The target is an HTH LytTR-type domain-containing protein from Bacillaceae, with this sequence: MREISGLKKYKFYLVFQGGKELAFETNTDIRTAKREFVNGNIFVTTENKYTINISQLKSLKVKILQ

We start from this antibody Fv, numbered sequentially along each chain: VH: EVQLVQSGAEVKKPGSSVKVSCKASGGTFSNLVISWVRQAPGQGLEWMGVILSLVDDTNYAQKFQGRVTITADESTSTAYMELSSLRSEDTAVYYCARFDKDLGGSILGYWGQGTLVTVSS VL: NFMLTQPHSVSESPGKTVTISCTRSSGSIGSYYVQWYQQRPGSAPTTVIYENNKRPSGVPDRFSGSIDSSSNSASLTISGLKTEDEADYYCQSFGTKKRIVVFGGGTKLTVL

Nothing here is measured in a lab: the structures are predicted, and each outcome reflects how a model rates the interface.

Our first mutant, heavy-chain S30T+L52T+L54W, scores far below the starting design. Originally, S30 hydrogen-bonds to the backbone of target K58, L52 rests on target I42, I54 and S55, and L54 lies against target L57 and S59. After the mutations, the model cannot place the antibody with confidence, and we cannot say which is responsible. The starting sequence remains our working design.

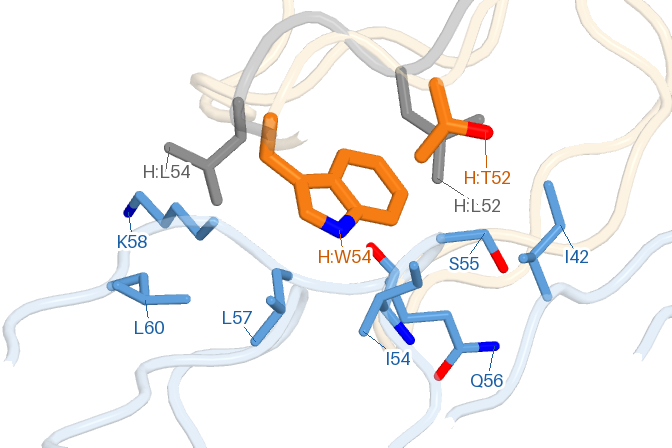
Heavy-chain L52T+L54W is laid onto the earlier pose near target I42, I54, S55 and L57, with old side chains gray, new ones orange and target residues blue. The close-ups each come from a single predicted structure, whose polar contacts are dashed; the discussion ignores those that don't recur across predictions.

With light-chain Y32Q, predicted affinity rises. The tyrosine, in CDR-L1, only grazes N39 in a target loop. Glutamine settles against that residue and hydrogen-bonds to its backbone, so a flexible amide seems to suit this spot better than a rigid ring. We carry Q32 forward.

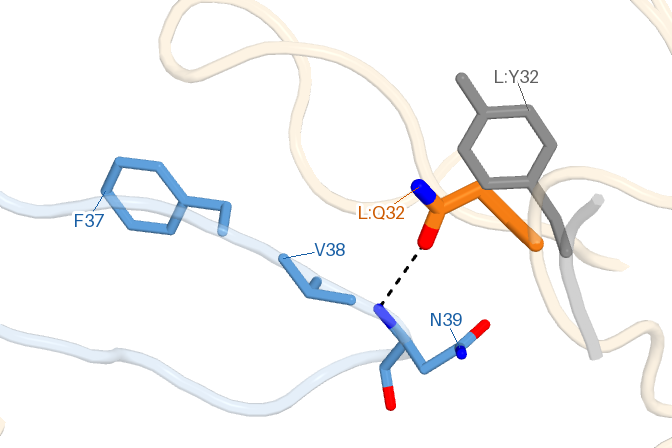
Light-chain Y32Q is shown beside target F37, V38 and N39.

Heavy-chain G105R, in CDR-H3, is expected to hurt. The glycine brushes target N39, G40, N41 and Q56, while the arginine finds no lasting partner. It probably adds bulk and charge that the target has no use for here, and we keep glycine.

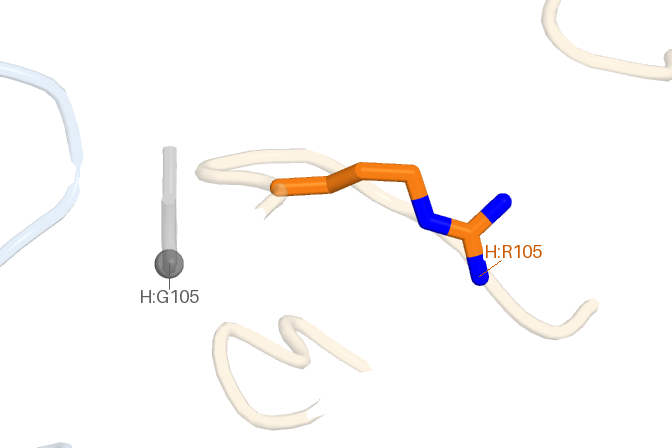
Heavy-chain G105R is shown with the old binder laid onto the new pose and no target residue near enough to draw.

Light-chain Y33G makes the antibody much less likely to bind, by the model. This CDR-L1 tyrosine holds target N39 through both packing and a hydrogen bond from its own backbone. Glycine could in principle keep that bond, yet no reliable complex emerges. Removing the ring may both cost packing and loosen the loop, so Y33 stays.

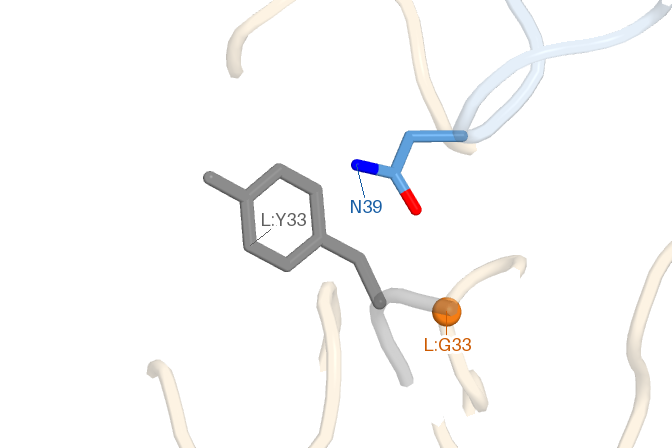
Light-chain Y33G appears next to target N39.

Heavy-chain F99H scores about level with the working design. The CDR-H3 phenylalanine leans on target G40, which histidine hardly reaches. Elsewhere, heavy-chain V33 gains contact with target S55 and the heavy-chain K101 backbone bonds to target Q56, while heavy-chain V55 lets go of target R31. These shifts may cancel, and we retain F99.

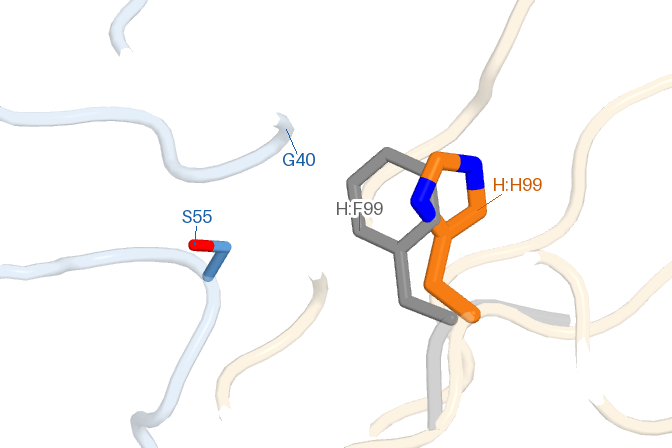
Heavy-chain F99H is drawn with target G40 and S55.

Predicted affinity falls sharply with heavy-chain L52G. Recall that this CDR-H2 leucine covers target I42, I54 and S55. Without its side chain, the model finds no convincing way to dock the antibody, which suggests that burying the two isoleucines anchors the interface. We keep the leucine.

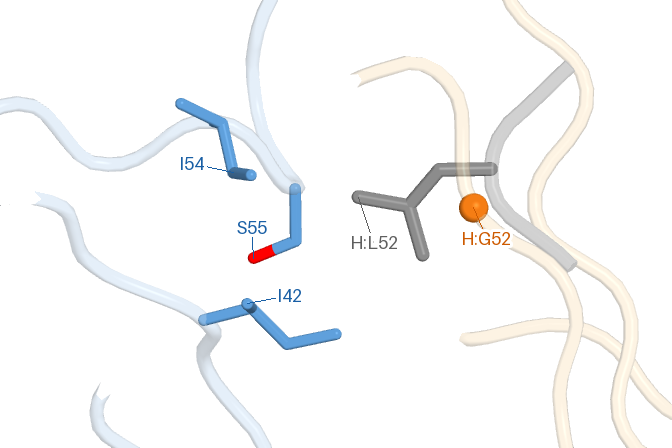
Heavy-chain L52G is laid onto the earlier pose beside target I42, I54 and S55.

Now combine heavy-chain N31S+L52Y with light-chain Y33I: this mutant scores far below the working design. Heavy-chain S31 preserves the hydrogen bond to the target L57 backbone but loses the asparagine's packing there. Heavy-chain Y52 still meets target I42 and S55, but misses I54. Light-chain I33 keeps both kinds of contact with target N39. Poorer packing is a plausible cause, though we cannot divide the blame, and we adopt none of the three.

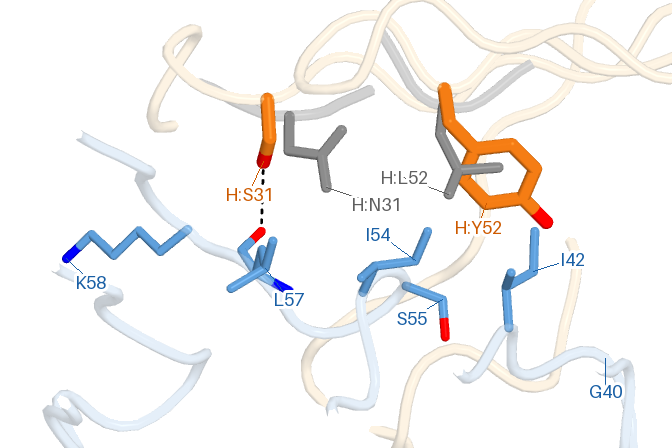
Heavy-chain N31S+L52Y is shown among target I42, I54, S55 and L57.

Heavy-chain L52P is expected to hurt badly. Where leucine sits on target I42, I54 and S55, proline leaves the whole placement uncertain. Its short ring probably cannot cover that patch, and it may also distort the backbone. Again, L52 stays.

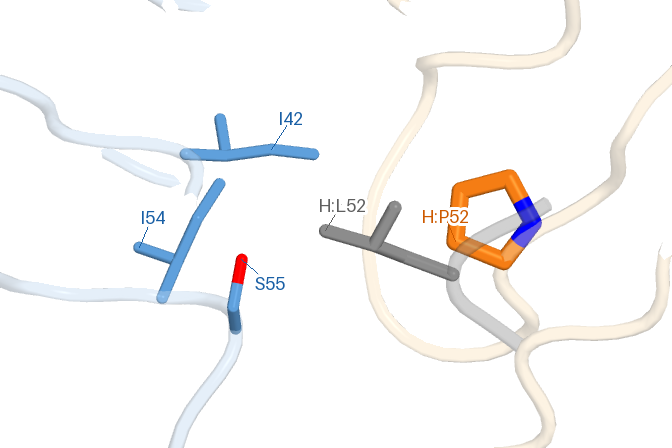
Heavy-chain L52P faces target I42, I54 and S55.

When we pair heavy-chain S30N with light-chain Q32Y, predicted affinity falls. N30 touches target K58 but lacks the serine's hydrogen bond to its backbone, and the restored Y32 gives up the bond to the target N39 backbone. Heavy-chain D57 gains packing against target R35, apparently too little to compensate. The working design is unchanged.

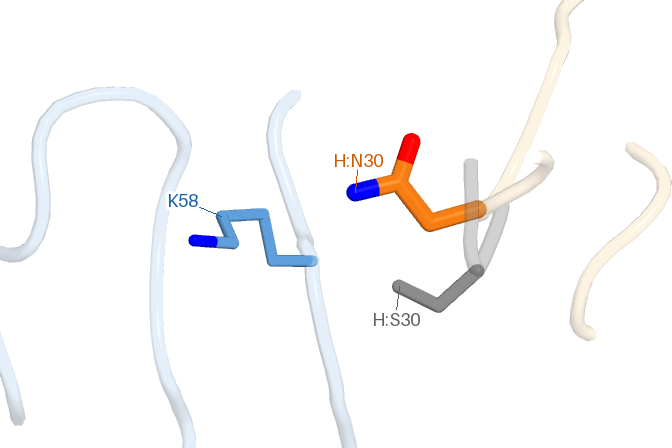
Heavy-chain S30N is drawn next to target K58.

The heavy-chain mutant V55F+F99Y is more likely to bind, by the model. In CDR-H2, valine reaches only target R31, whereas phenylalanine also spreads over the hydrophobic target residues I54, L57 and L60. In CDR-H3, the tyrosine trades packing on target G40 for packing on target S55 and Q56, and hydrogen-bonds to target N41 and Q56. Either the extra burial or the added hydroxyl could account for the gain. Both mutations join the working design.

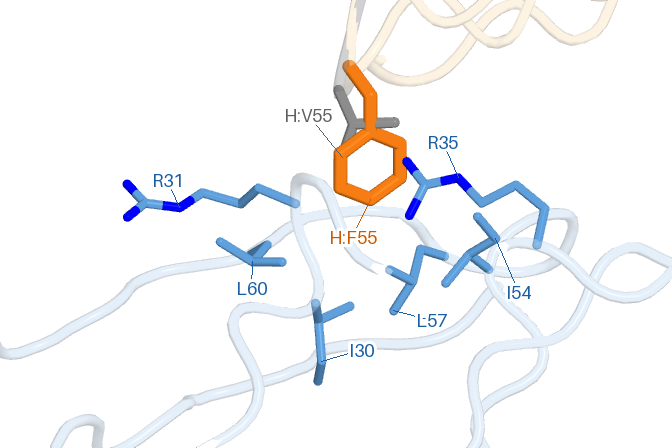
Heavy-chain V55F is shown with target R31, I54, L57 and L60.

Heavy-chain G105R with light-chain F94S scores far below this new working design. Arginine keeps the bond that the glycine's backbone now makes to target N41. In CDR-L3, F94 lies against target N39 and G40; serine still meets N39 and hydrogen-bonds to the G40 backbone. Light-chain I100 also gains contact with target G40, and heavy-chain N31 with target K58. These contacts do not explain the drop, and we set the pair aside.

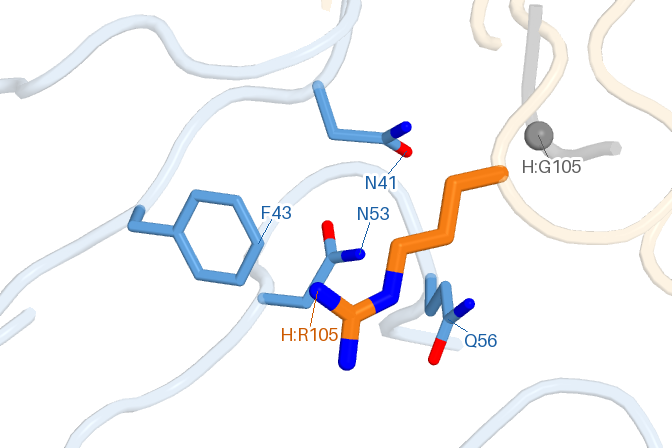
Heavy-chain G105R appears with target N41, F43, N53 and Q56.

With heavy-chain S30Q+G105R and light-chain F94S, predicted affinity falls relative to the working design. Q30, in CDR-H1, exchanges the serine's contacts with target K58 for packing on target S59. R105 and S94 behave as before, and heavy-chain K101 gains contact with target G18. Only S30Q separates this mutant from the previous one, so the milder loss hints that glutamine helps in this setting. Still, we carry nothing forward.

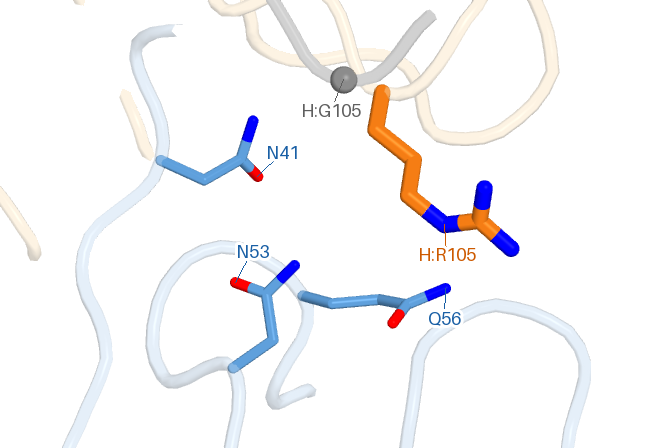
Heavy-chain G105R is seen near target N41, N53 and Q56.

Heavy-chain S30Q+D57E with light-chain F94S scores above the working design. Q30 again meets target S59, and S94 bonds to the target G40 backbone while light-chain I100 packs there. In CDR-H2, E57 keeps the aspartate's salt bridge to target R35, and its longer side chain also lies against that arginine. Compared with the previous mutant, we have both added E57 and omitted heavy-chain G105R, so glutamate cannot take sole credit. We adopt all three mutations.

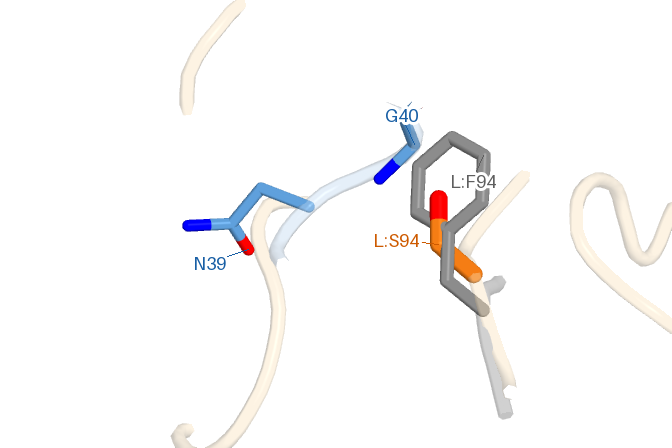
Light-chain F94S is shown beside target N39 and G40.

Heavy-chain K101G+L103G, in CDR-H3, is expected to help. The lysine's packing on target Q17 and G18 gives way to a hydrogen bond from the G101 backbone to target Q56. Position 103 has no stable contact before or after. Heavy-chain Q30 and D102 gain bonds to the backbones of target L60 and G18, respectively, while heavy-chain G105 loses its bond to target N41. Perhaps a slimmer, more flexible loop lets the antibody seat better. Both glycines go forward.

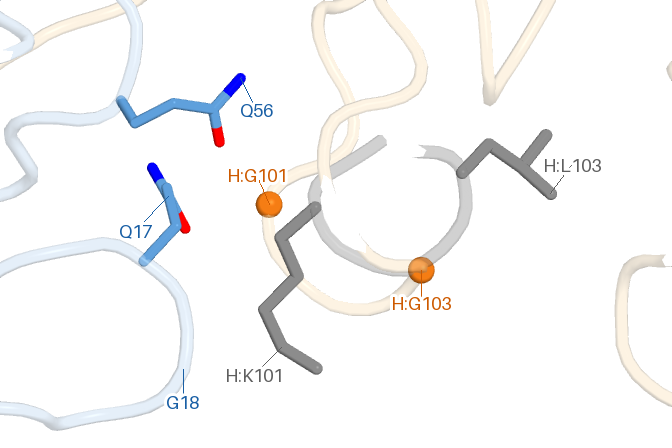
Heavy-chain K101G+L103G is drawn with target Q17, G18 and Q56.

For heavy-chain G101K+I107E, predicted affinity falls steeply. G101's bond to target Q56 and I107's packing on target G40 both vanish, and neither charged replacement finds a steady partner. Heavy-chain Q30, N31 and D102 also lose bonds to the target backbone, though heavy-chain G105 regains its bond to target N41. The disturbance seems to spread beyond CDR-H3, and we take neither mutation.

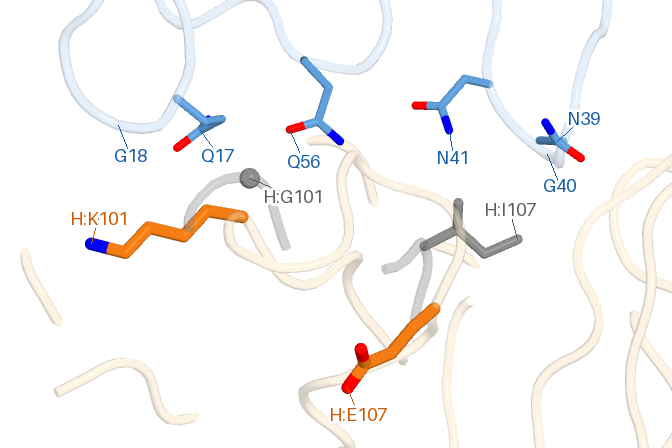
Heavy-chain G101K+I107E is shown among target Q17, G18, G40 and Q56.

Heavy-chain R98S with light-chain G95L is much less likely to bind, by the model. Beforehand, R98 hydrogen-bonds to target Q17 and G95 just skims target F37; afterward, there is no dependable structure to read. A lost bond, crowding by leucine, or both could be the cause. We keep the original residues.

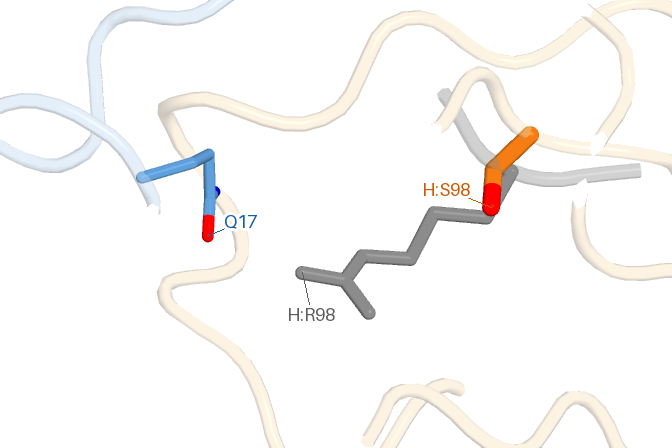
Heavy-chain R98S is laid onto the earlier pose next to target Q17.

Our best design therefore carries heavy-chain S30Q+V55F+D57E+F99Y+K101G+L103G and light-chain Y32Q+F94S. It scores far above the start, and the model is confident in its interface. Here is its sequence: VH: EVQLVQSGAEVKKPGSSVKVSCKASGGTFQNLVISWVRQAPGQGLEWMGVILSLFDETNYAQKFQGRVTITADESTSTAYMELSSLRSEDTAVYYCARYDGDGGGSILGYWGQGTLVTVSS VL: NFMLTQPHSVSESPGKTVTISCTRSSGSIGSQYVQWYQQRPGSAPTTVIYENNKRPSGVPDRFSGSIDSSSNSASLTISGLKTEDEADYYCQSSGTKKRIVVFGGGTKLTVL

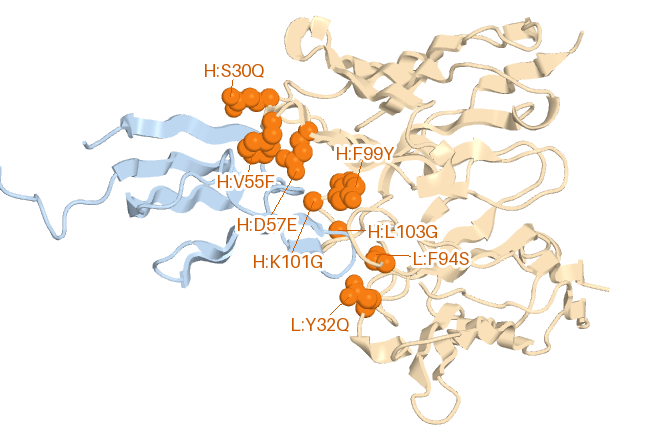
The whole final complex shows the target in pale blue and the antibody in pale orange, with side chains that differ from the start as orange spheres.

So what does this target want? The predictions favor hydrophobic cover for target I42, I54, L57 and L60, supplied by heavy-chain L52 and F55, with an acidic side chain at heavy-chain 57 facing target R35.

They also favor polar side chains that reach exposed target backbone: heavy-chain Q30 and N31 along the stretch from target I54 to L60, and light-chain Q32, light-chain S94 and heavy-chain Y99 at target N39 and G40. Of these, only Q32 shows its benefit as a lone mutation. Light-chain Y33 and I100 and heavy-chain I107 pack around the same target loop. In CDR-H3, the model prefers glycines at 101, 103 and 105, with R98 reaching target Q17.

The clearest things to avoid, by these predictions, are replacing heavy-chain L52, stripping the side chain from light-chain Y33, and putting arginine at heavy-chain 105. Charges at heavy-chain 101 and 107 are also disfavored, as is heavy-chain R98S with light-chain G95L, though those warnings rest on paired mutations.